A nanobody against the divalent-cation tolerance protein CutA

The starting design was a nanobody that sat across a mixed surface of the divalent-cation tolerance protein CutA, with CDR1, CDR2 and part of its framework against helices and a neighboring loop, and CDR3 reaching over to the strands. All structures and binding outcomes here came from computation, and none was measured. Numbering runs sequentially along each chain and follows no antibody scheme.

Target sequence: MTEALVVLCTFPSEAEARQIGTQLVERQYAACVNILPGVESIYHWDGKICQDREVMALIKTTRQAFSVLSRELSALHPYDEPEIIALPVADGSAGYLAWLTDRTRC

Starting nanobody: EVQLVESGGGLVQAGGSLRLSCAASGFTLSRYYVTWYRQAPGKEREWVAAINNKGGILYADSVKGRFTISRDNSKNTVYLQMNSLKPEDTAVYYCNVDEYSIFRYADSYWGQGTQVTVSS

Predicted complex (target, then binder):
């Protein structure tokens, strides 16, 4: 399967996002990881509405690599059940999509 | 009472080794995300290494290959083995525990810190 995915994953800080993102790229579970600070998360937990600062990672990978990526990301992540959500890439430039597939293995 | 106590700091020559300990009482340390931070005078606190409750381990680039984080559940203690120490590793080292569940945490605990001084 060569279909590209963007995986959304949040982290408690840039430090974990950077170190985990680096390992995912080094091991070719992802072609690229963008790290976006300044995320505010609002959610219901333990009977309360909570608001925290987080960091978002946009992880570029393939459907073929997703199960391994998800497993490895979860194993390294600080959270017990981290947010790991995949979005299909509807379209992209041919050169970039070819590069993404070539850099991602499973 | 919940308590974290760091120990094992000291003065060491460049190229030397130290083993830091973070001992917990009042809770089970292996259930939590444990992080080592350090802070040199006049600098911001720097993230160094972490171990999660699943045994996943992360290191900052500046210490990768030289430092090793580990956990001994029987002693309720997390260690930081620091090898090939450099003068730039000089700092107060802090142990931090965060309870994480889905994508949030309830409590954050810090130790008092232990001084590491590496002389050239």
């Amino acid at each position: 399967m060569t279909e590209a995915l963007v995986v959304l994953c949040t982290f408690p800080s840039e430090a974990e996002a950077r170190q985990i993102g680096t390992q995912l790229v080094e091991r070719q579970y992802a072609a690229c990881v963008n790290i976006l600070p300044g995320v505010e998360s609002i959610y219901h937990w333990d009977g309360k509405i909570c608001q925290d600062r987080e960091v978002m990672a946009l992880i570029k990978t393939t459907r073929q690599a997703f199960s391994v990526l998800s497993r490895e990301l979860s194993a390294l992540h600080p959270y017990d059940e981290p947010e790991i959500i995949a979005l299909p890439v509807a379209d992209g430039s041919a050169g970039y999509l070819a590069w993404l597939t070539d850099r991602t293995r499973c | 009472e919940v308590q974290l106590v760091e120990s094992g700091g000291g003065l060491v020559q460049a190229g030397g080794s130290l083993r830091l300990s973070c001992a917990a009482s009042g809770f089970t340390l292996s259930r939590y995300y444990v992080t080592w931070y350090r802070q040199a005078p006049g600098k911001e606190r720097e993230w160094v290494a972490a171990i999660n409750n699943k045994g996943g381990i992360l290191y900052a680039d500046s210490v990768k290959g030289r430092f090793t984080i580990s956990r001994d559940n029987s002693k309720n203690t997390v260690y930081l083995q620091m090898n090939s120490l450099k003068p730039e590793d000089t700092a107060v080292y802090y142990c931090n525990v965060d309870e994480y569940s889905i994508f949030r945490y309830a409590d954050s605990y810090w130790g008092q810190g232990t001084q590491v001084t590496v002389s050239s």

On the helical side, the binder's Y33 hydrogen-bonded to CutA's E16 and rested on P78. Binder W47 and L58 covered the helix carrying target E16 and Q19, and binder D61 bonded to Q19. In CDR2, N52, N53 and K54 made hydrogen bonds along the target stretch from S74 to D80, mostly to its backbone. In CDR3, Y100 lay against target P12, P78 and Y79, while S101, I102, F103 and R104 spread over target Y43, W45 and E81. Each design was made from the best so far, the incumbent, and compared with it. All edits were to the binder.

The first design combined Y100→H/S101→D/F103→L in CDR3, and predicted binding was reduced. H100 gave up the tyrosine's seat on target P12, P78 and Y79, and D101 only grazed target W45, although L103 met both W45 and Y43. Binder L58 and D61 also lost contacts with the helix. A smaller ring and an extra negative charge near an acidic loop could both have hurt, but their effects could not be separated.

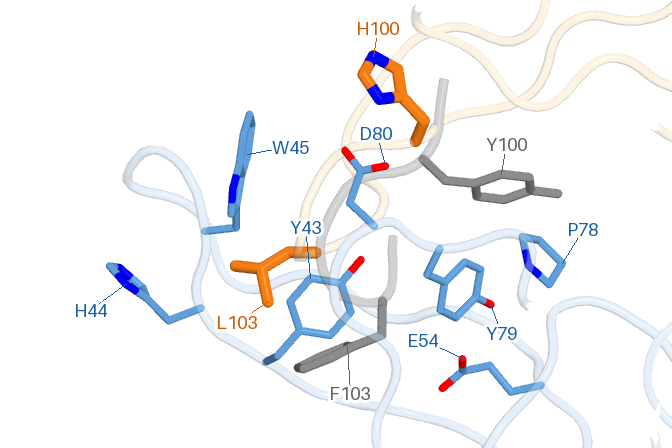
F103→L and Y100→H near target Y43, W45, P78 and Y79, with old side chains in gray, new ones in orange and target residues in blue. The close-ups each come from a single predicted structure, whose polar contacts are dashed; the description keeps to bonds found in a majority of the models.

K54→V in CDR2 was strongly disfavored by the calculation. The lysine had hydrogen-bonded to the backbone of target S74 and D80, and with valine the nanobody could not be placed reliably. A short, branched hydrocarbon has neither lysine's reach nor its charged amine, which suggests that these bonds helped anchor the loop.

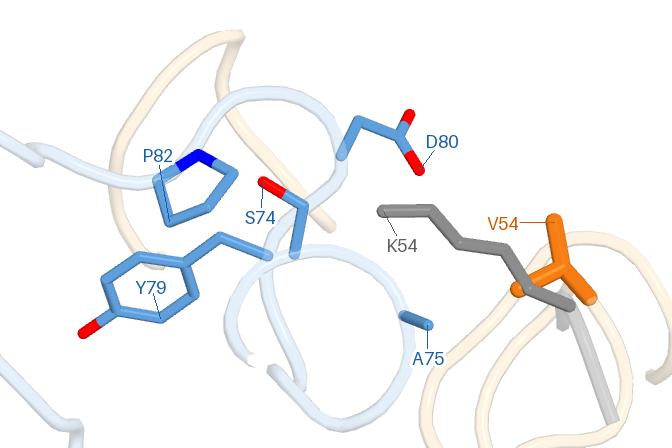
K54→V beside target S74, A75 and D80.

With F103→H in CDR3, predicted binding improved. Histidine kept the ring contact with target Y43 and added packing and a hydrogen bond to target E54. Nearby, binder S101 formed a main-chain bond with target E81 and binder R104 engaged target D52 and E54, while I102 let go of E81. A ring with polar nitrogens probably suited a site bordered by both a tyrosine and a carboxylate. This design became the incumbent.

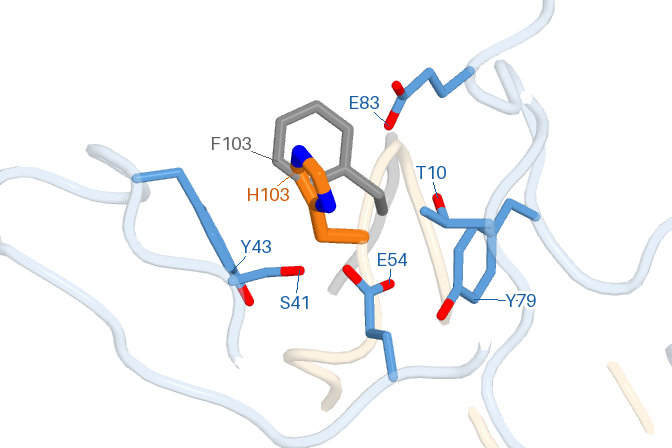
F103→H among target Y43, E54 and Y79.

The CDR2 edits G56→D/I57→F/L58→I were predicted to be highly deleterious. No dependable pose emerged. G56 and I57 had only skirted the target, whereas L58 had lain on target E16, Q19 and I20. Lost glycine flexibility or altered branching against the helix might have been responsible, but there were no new contacts to judge from.

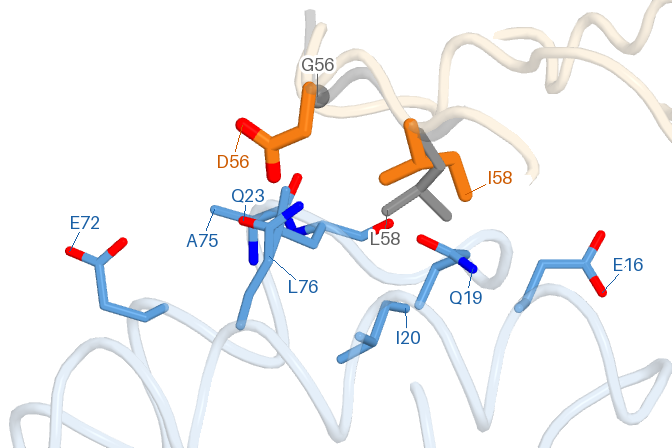
L58→I and G56→D near target E16, Q19, I20, A75 and L76, with the variant overlaid on the earlier design's pose.

R104→K in CDR3 left predicted binding essentially unchanged. Lysine reproduced arginine's packing on target P12, D52 and E54, its bonds to the backbone of P12 and R53, and its main-chain bonds to E54 and Y79. Either long, positive side chain appeared to suit this acidic patch. The incumbent kept its arginine.

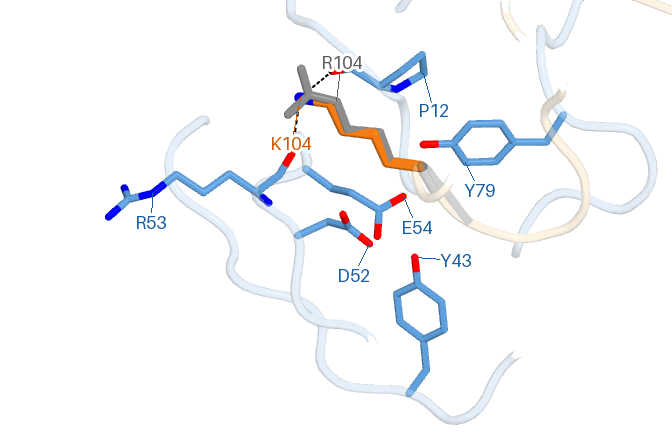
R104→K among target P12, D52, R53 and E54.

I102→L, also in CDR3, was predicted to be neutral. Leucine stayed on target W45 and reached E81 as well, while binder Y105 lost a hydrogen bond to target K48. The two isomers seemed to cover the tryptophan about equally well, and the edit was not retained.

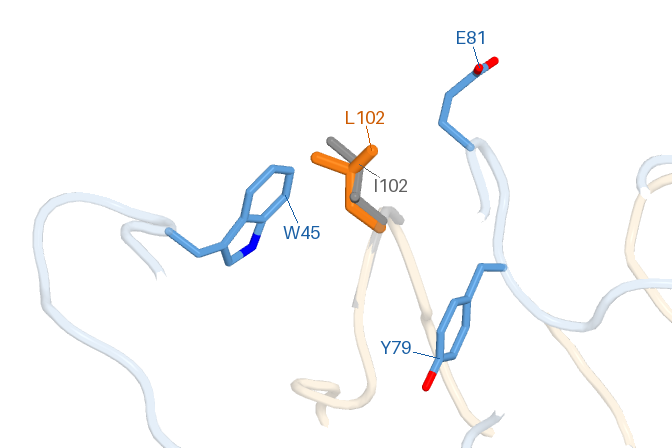
I102→L beside target W45 and E81.

At the adjacent position, S101→L made no appreciable difference to predicted binding. Leucine preserved the contact with target W45 and the main-chain bonds to D80 and E81, which need no particular side chain. It added packing on D80, but binder Y105 came away from target K48. Extra hydrophobic bulk here brought no net gain, and serine stayed.

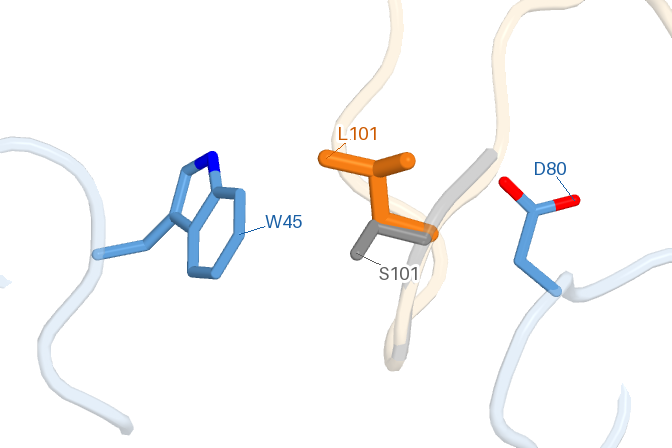
S101→L beside target W45 and D80.

For N52→G/L58→W/Y59→L in CDR2, predicted binding fell sharply. The model gave no trustworthy placement. Glycine removed the amide that had bonded to the backbone of target A75, L76 and H77, and tryptophan put a much larger group where leucine had fitted the helix. Either could have unseated the binder. Y59 had scarcely reached target Q19.

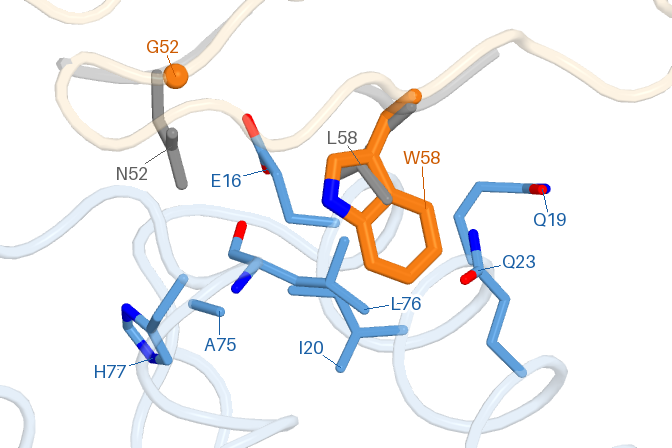
L58→W and N52→G near target E16, Q19, I20 and A75 to H77, with the variant superimposed on the earlier design's pose.

D98→N/S101→R/I102→F in CDR3 was favored by the calculation. R101 kept the serine's contacts and added a salt bridge to target D80, F102 lay on target W45 and E81, and binder Y100 gained a main-chain bond to D80. Position 98 had no lasting target contact before or after, though the edit removed a negative charge from a loop facing an acidic surface. The salt bridge was a plausible contributor, but none of the edits was isolated. All three were carried forward with H103 as the new incumbent.

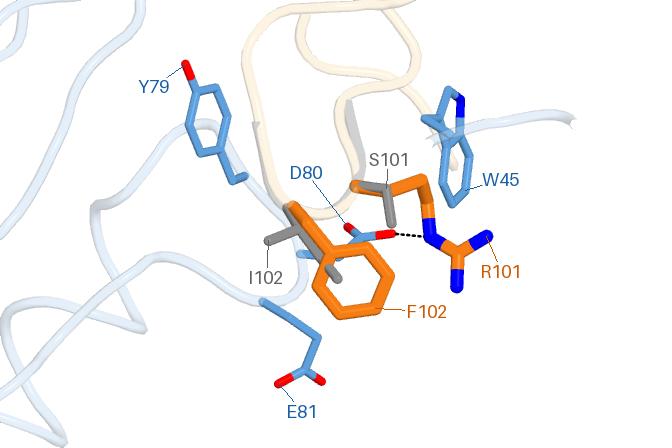
S101→R and I102→F against target W45, D80 and E81.

Y33→W/I57→F/R101→Y, spanning the three CDRs, greatly reduced predicted binding. W33 still bonded to target E16 and touched P78, and F57 remained peripheral. Y101 packed on target W45, D80 and E81 but could not make the salt bridge. Binder W47 and L58 both lost their hold on E16, perhaps because the larger ring at 33 disturbed its neighbors, so the cost may have arisen on either side of the interface.

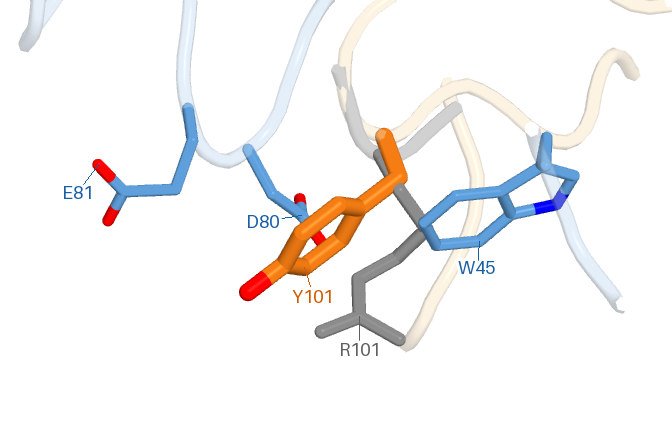
R101→Y against target W45, D80 and E81.

The single CDR2 edit G56→N was predicted to be deleterious. Where glycine had hardly touched target A75 and L76, asparagine packed on both and bonded to the A75 backbone. However, binder K54 lost its bond to target D80, L58 its contact with E16, and R104 its bond to P12. Filling this gap apparently cost more in established contacts than it added locally.

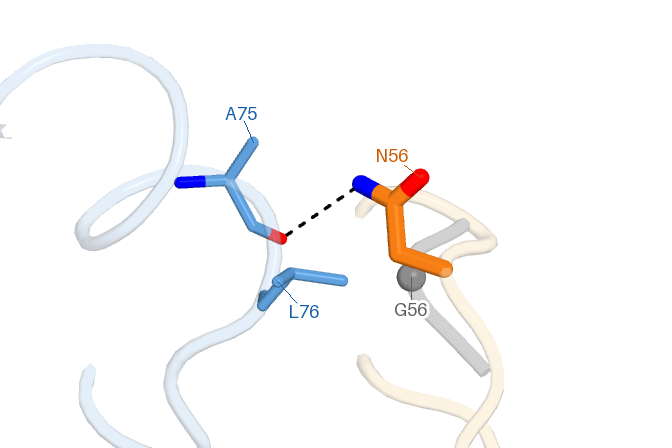
G56→N next to target A75 and L76.

Predicted binding was reduced by H103→Y in CDR3. Tyrosine stayed on target Y43 but lost the packing and hydrogen bond to E54, and binder R104 lost bonds to target R53 and E54. Although tyrosine can donate a hydrogen bond, its hydroxyl lies farther out than histidine's nitrogens and was probably misplaced for this carboxylate.

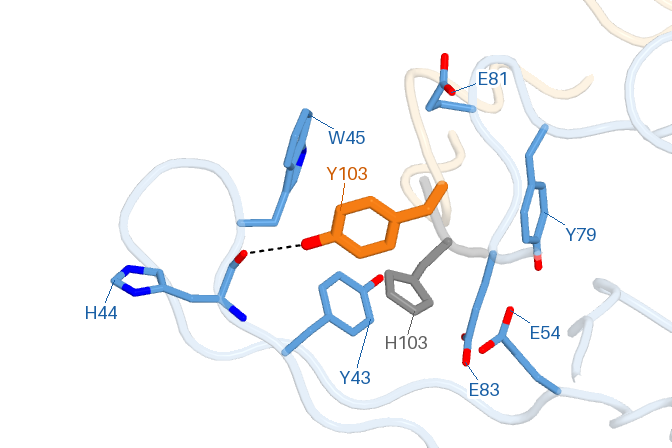
H103→Y among target Y43, W45 and E54.

H103→I lowered predicted binding by a wide margin. Isoleucine also held only target Y43, and the losses spread along CDR3: binder Y100 and R101 lost their main-chain bonds to target D80, and the salt bridge broke. Being both nonpolar and branched near the backbone, isoleucine may have altered the loop's shape in addition to abandoning target E54.

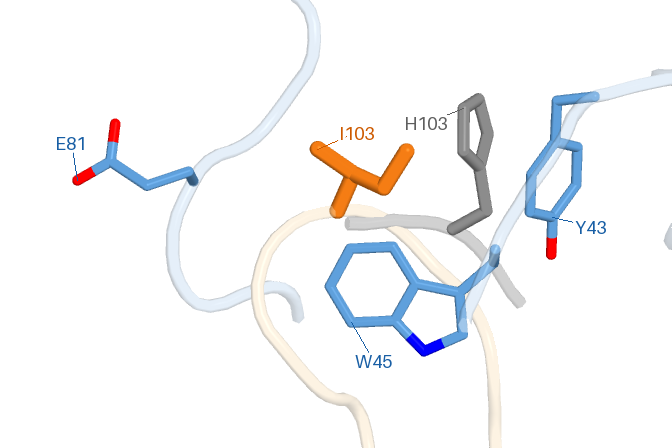
H103→I near target Y43, W45 and E81, with the old binder overlaid on the new pose.

The calculation was indifferent to F102→Y in CDR3. Both rings lay on target W45 and E81, and the hydroxyl found no partner. Together with the earlier leucine result, this suggested that the position tolerated a range of bulky side chains. The incumbent kept phenylalanine.

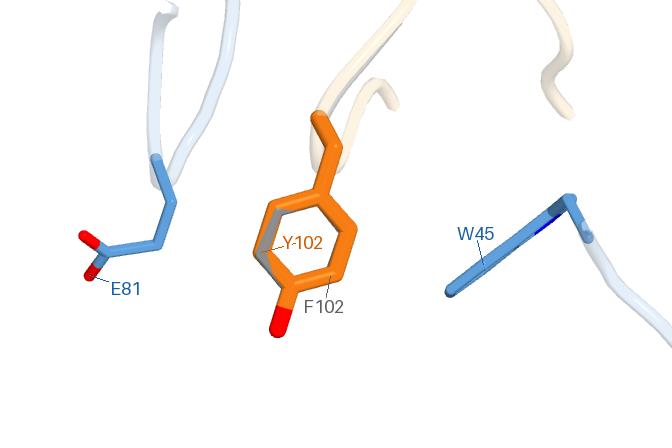
F102→Y against target W45 and E81.

N52→A/Y100→I/R104→V, in CDR2 and CDR3, was heavily disfavored by the calculation. A52 lost the bonds to the backbone of target A75 to H77, I100 retained only target Y79, and V104 traded the basic side chain's network for a contact with target Y43. The pose shifted, and despite some new CDR2 contacts, binder Y33 and W47 no longer bonded to target E16. Three well-connected residues had become small hydrocarbons at once, so no single edit could be blamed.

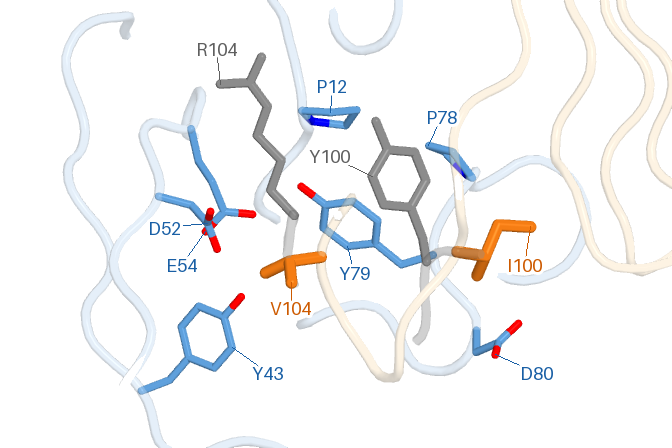
R104→V and Y100→I among target P12, Y43, D52, E54, P78 and Y79.

With N53→Y in CDR2, predicted binding declined. Tyrosine still hydrogen-bonded to target D80 and now packed on it too, but binder K54 lost its bond to the D80 backbone and R104 its bond to target P12. The same two bonds had gone with G56→N, suggesting that added bulk in this turn disturbed how the binder sat.

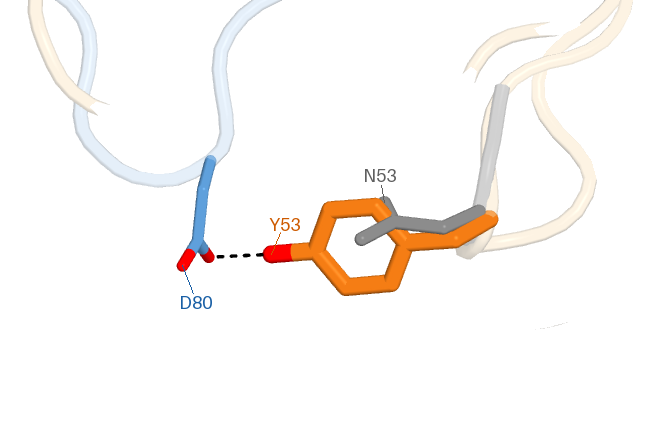
N53→Y beside target D80.

Y33→A/L58→I/Y105→L, with an edit in each CDR, brought a large reduction in predicted binding. A33 lost target E16 and only brushed P78, while I58 kept leucine's contacts. Y105 had covered target Y43, W45, K48 and C50 and bonded to Y43 and K48, whereas L105 merely packed on the two aromatics. Binder W47 and R104 lost contacts too. The contacts pointed toward the two missing tyrosines without ranking them.

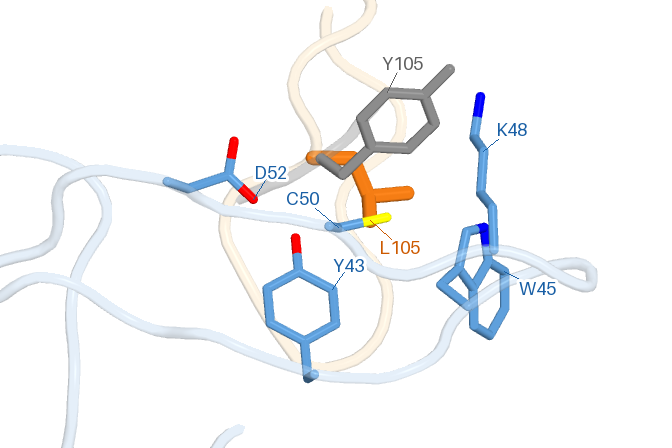
Y105→L against target Y43, W45, K48 and C50.

Y59→R/R101→L/Y105→R, in CDR2 and CDR3, was predicted to be deleterious. Position 59 remained marginal, L101 kept its main-chain bonds but lost the salt bridge to target D80, and R105 made only a glancing contact with target W45. Framework K64 of the binder also lost a bond to target Q19. Arginine was probably a poor substitute for a flat ring on a patch that included the positive target K48, though the lost salt bridge may also have mattered.

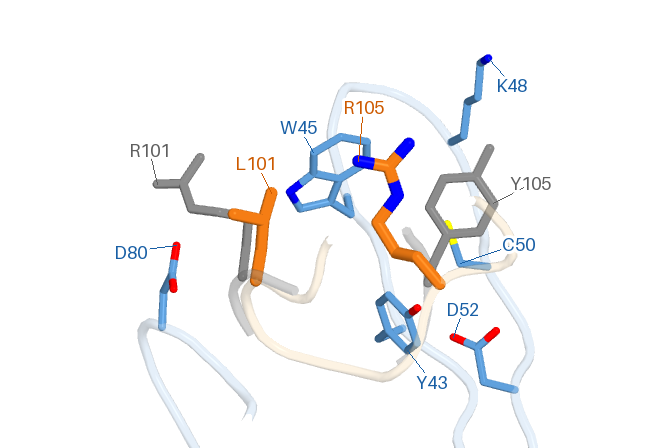
R101→L and Y105→R near target Y43, W45, K48 and D80.

Y33→L in CDR1 sharply reduced predicted binding. Leucine still reached target P78 but neither packed on nor bonded to E16, and binder W47 and L58 lost contacts with that glutamate as well. This single edit suggested that the tyrosine helped organize several binder residues around target E16, consistent with the poor outcomes of the combinations containing alanine or tryptophan here.

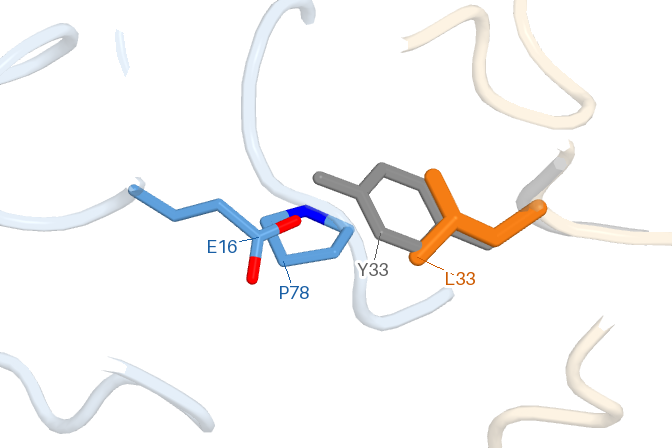
Y33→L beside target E16 and P78.

The best design overall carried D98→N/S101→R/I102→F/F103→H, all in CDR3. Its predicted binding was greatly improved over the start, and its interface was modeled with confidence.

Final nanobody: EVQLVESGGGLVQAGGSLRLSCAASGFTLSRYYVTWYRQAPGKEREWVAAINNKGGILYADSVKGRFTISRDNSKNTVYLQMNSLKPEDTAVYYCNVNEYRFHRYADSYWGQGTQVTVSS

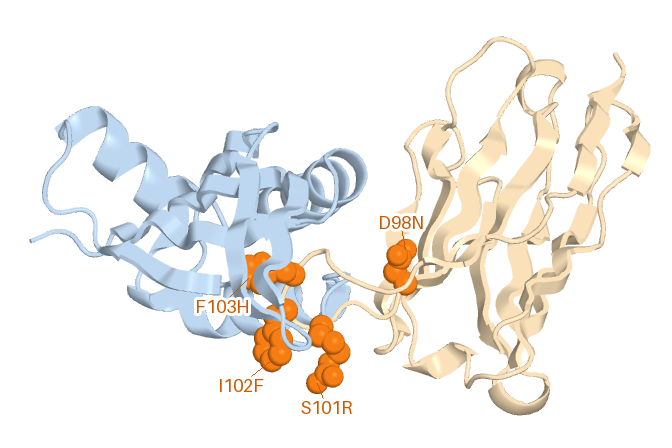
The whole final complex, with CutA in pale blue, the nanobody in pale orange and the side chains that differ from the start as orange spheres.

On CutA's helical side, the predictions favored a tyrosine at binder position 33 to bond with target E16, supported by W47 and L58. They favored keeping CDR2 polar and its turn uncrowded, with lysine at 54 for the exposed target backbone, asparagine at 53 and glycine at 56. In CDR3 they favored histidine at 103, touching both target Y43 and E54, and a long basic residue at 104, where arginine and lysine served equally. Position 102 accepted varied bulky side chains over target W45. Arginine at 101 for target D80, asparagine at 52 and the tyrosines at 100 and 105 also looked worth keeping, though that evidence came from combined edits. The changes to avoid, by these predictions, were aliphatic replacements at 33, 54 and 103, and added bulk at 53 or 56, which made new local contacts at the expense of existing hydrogen bonds.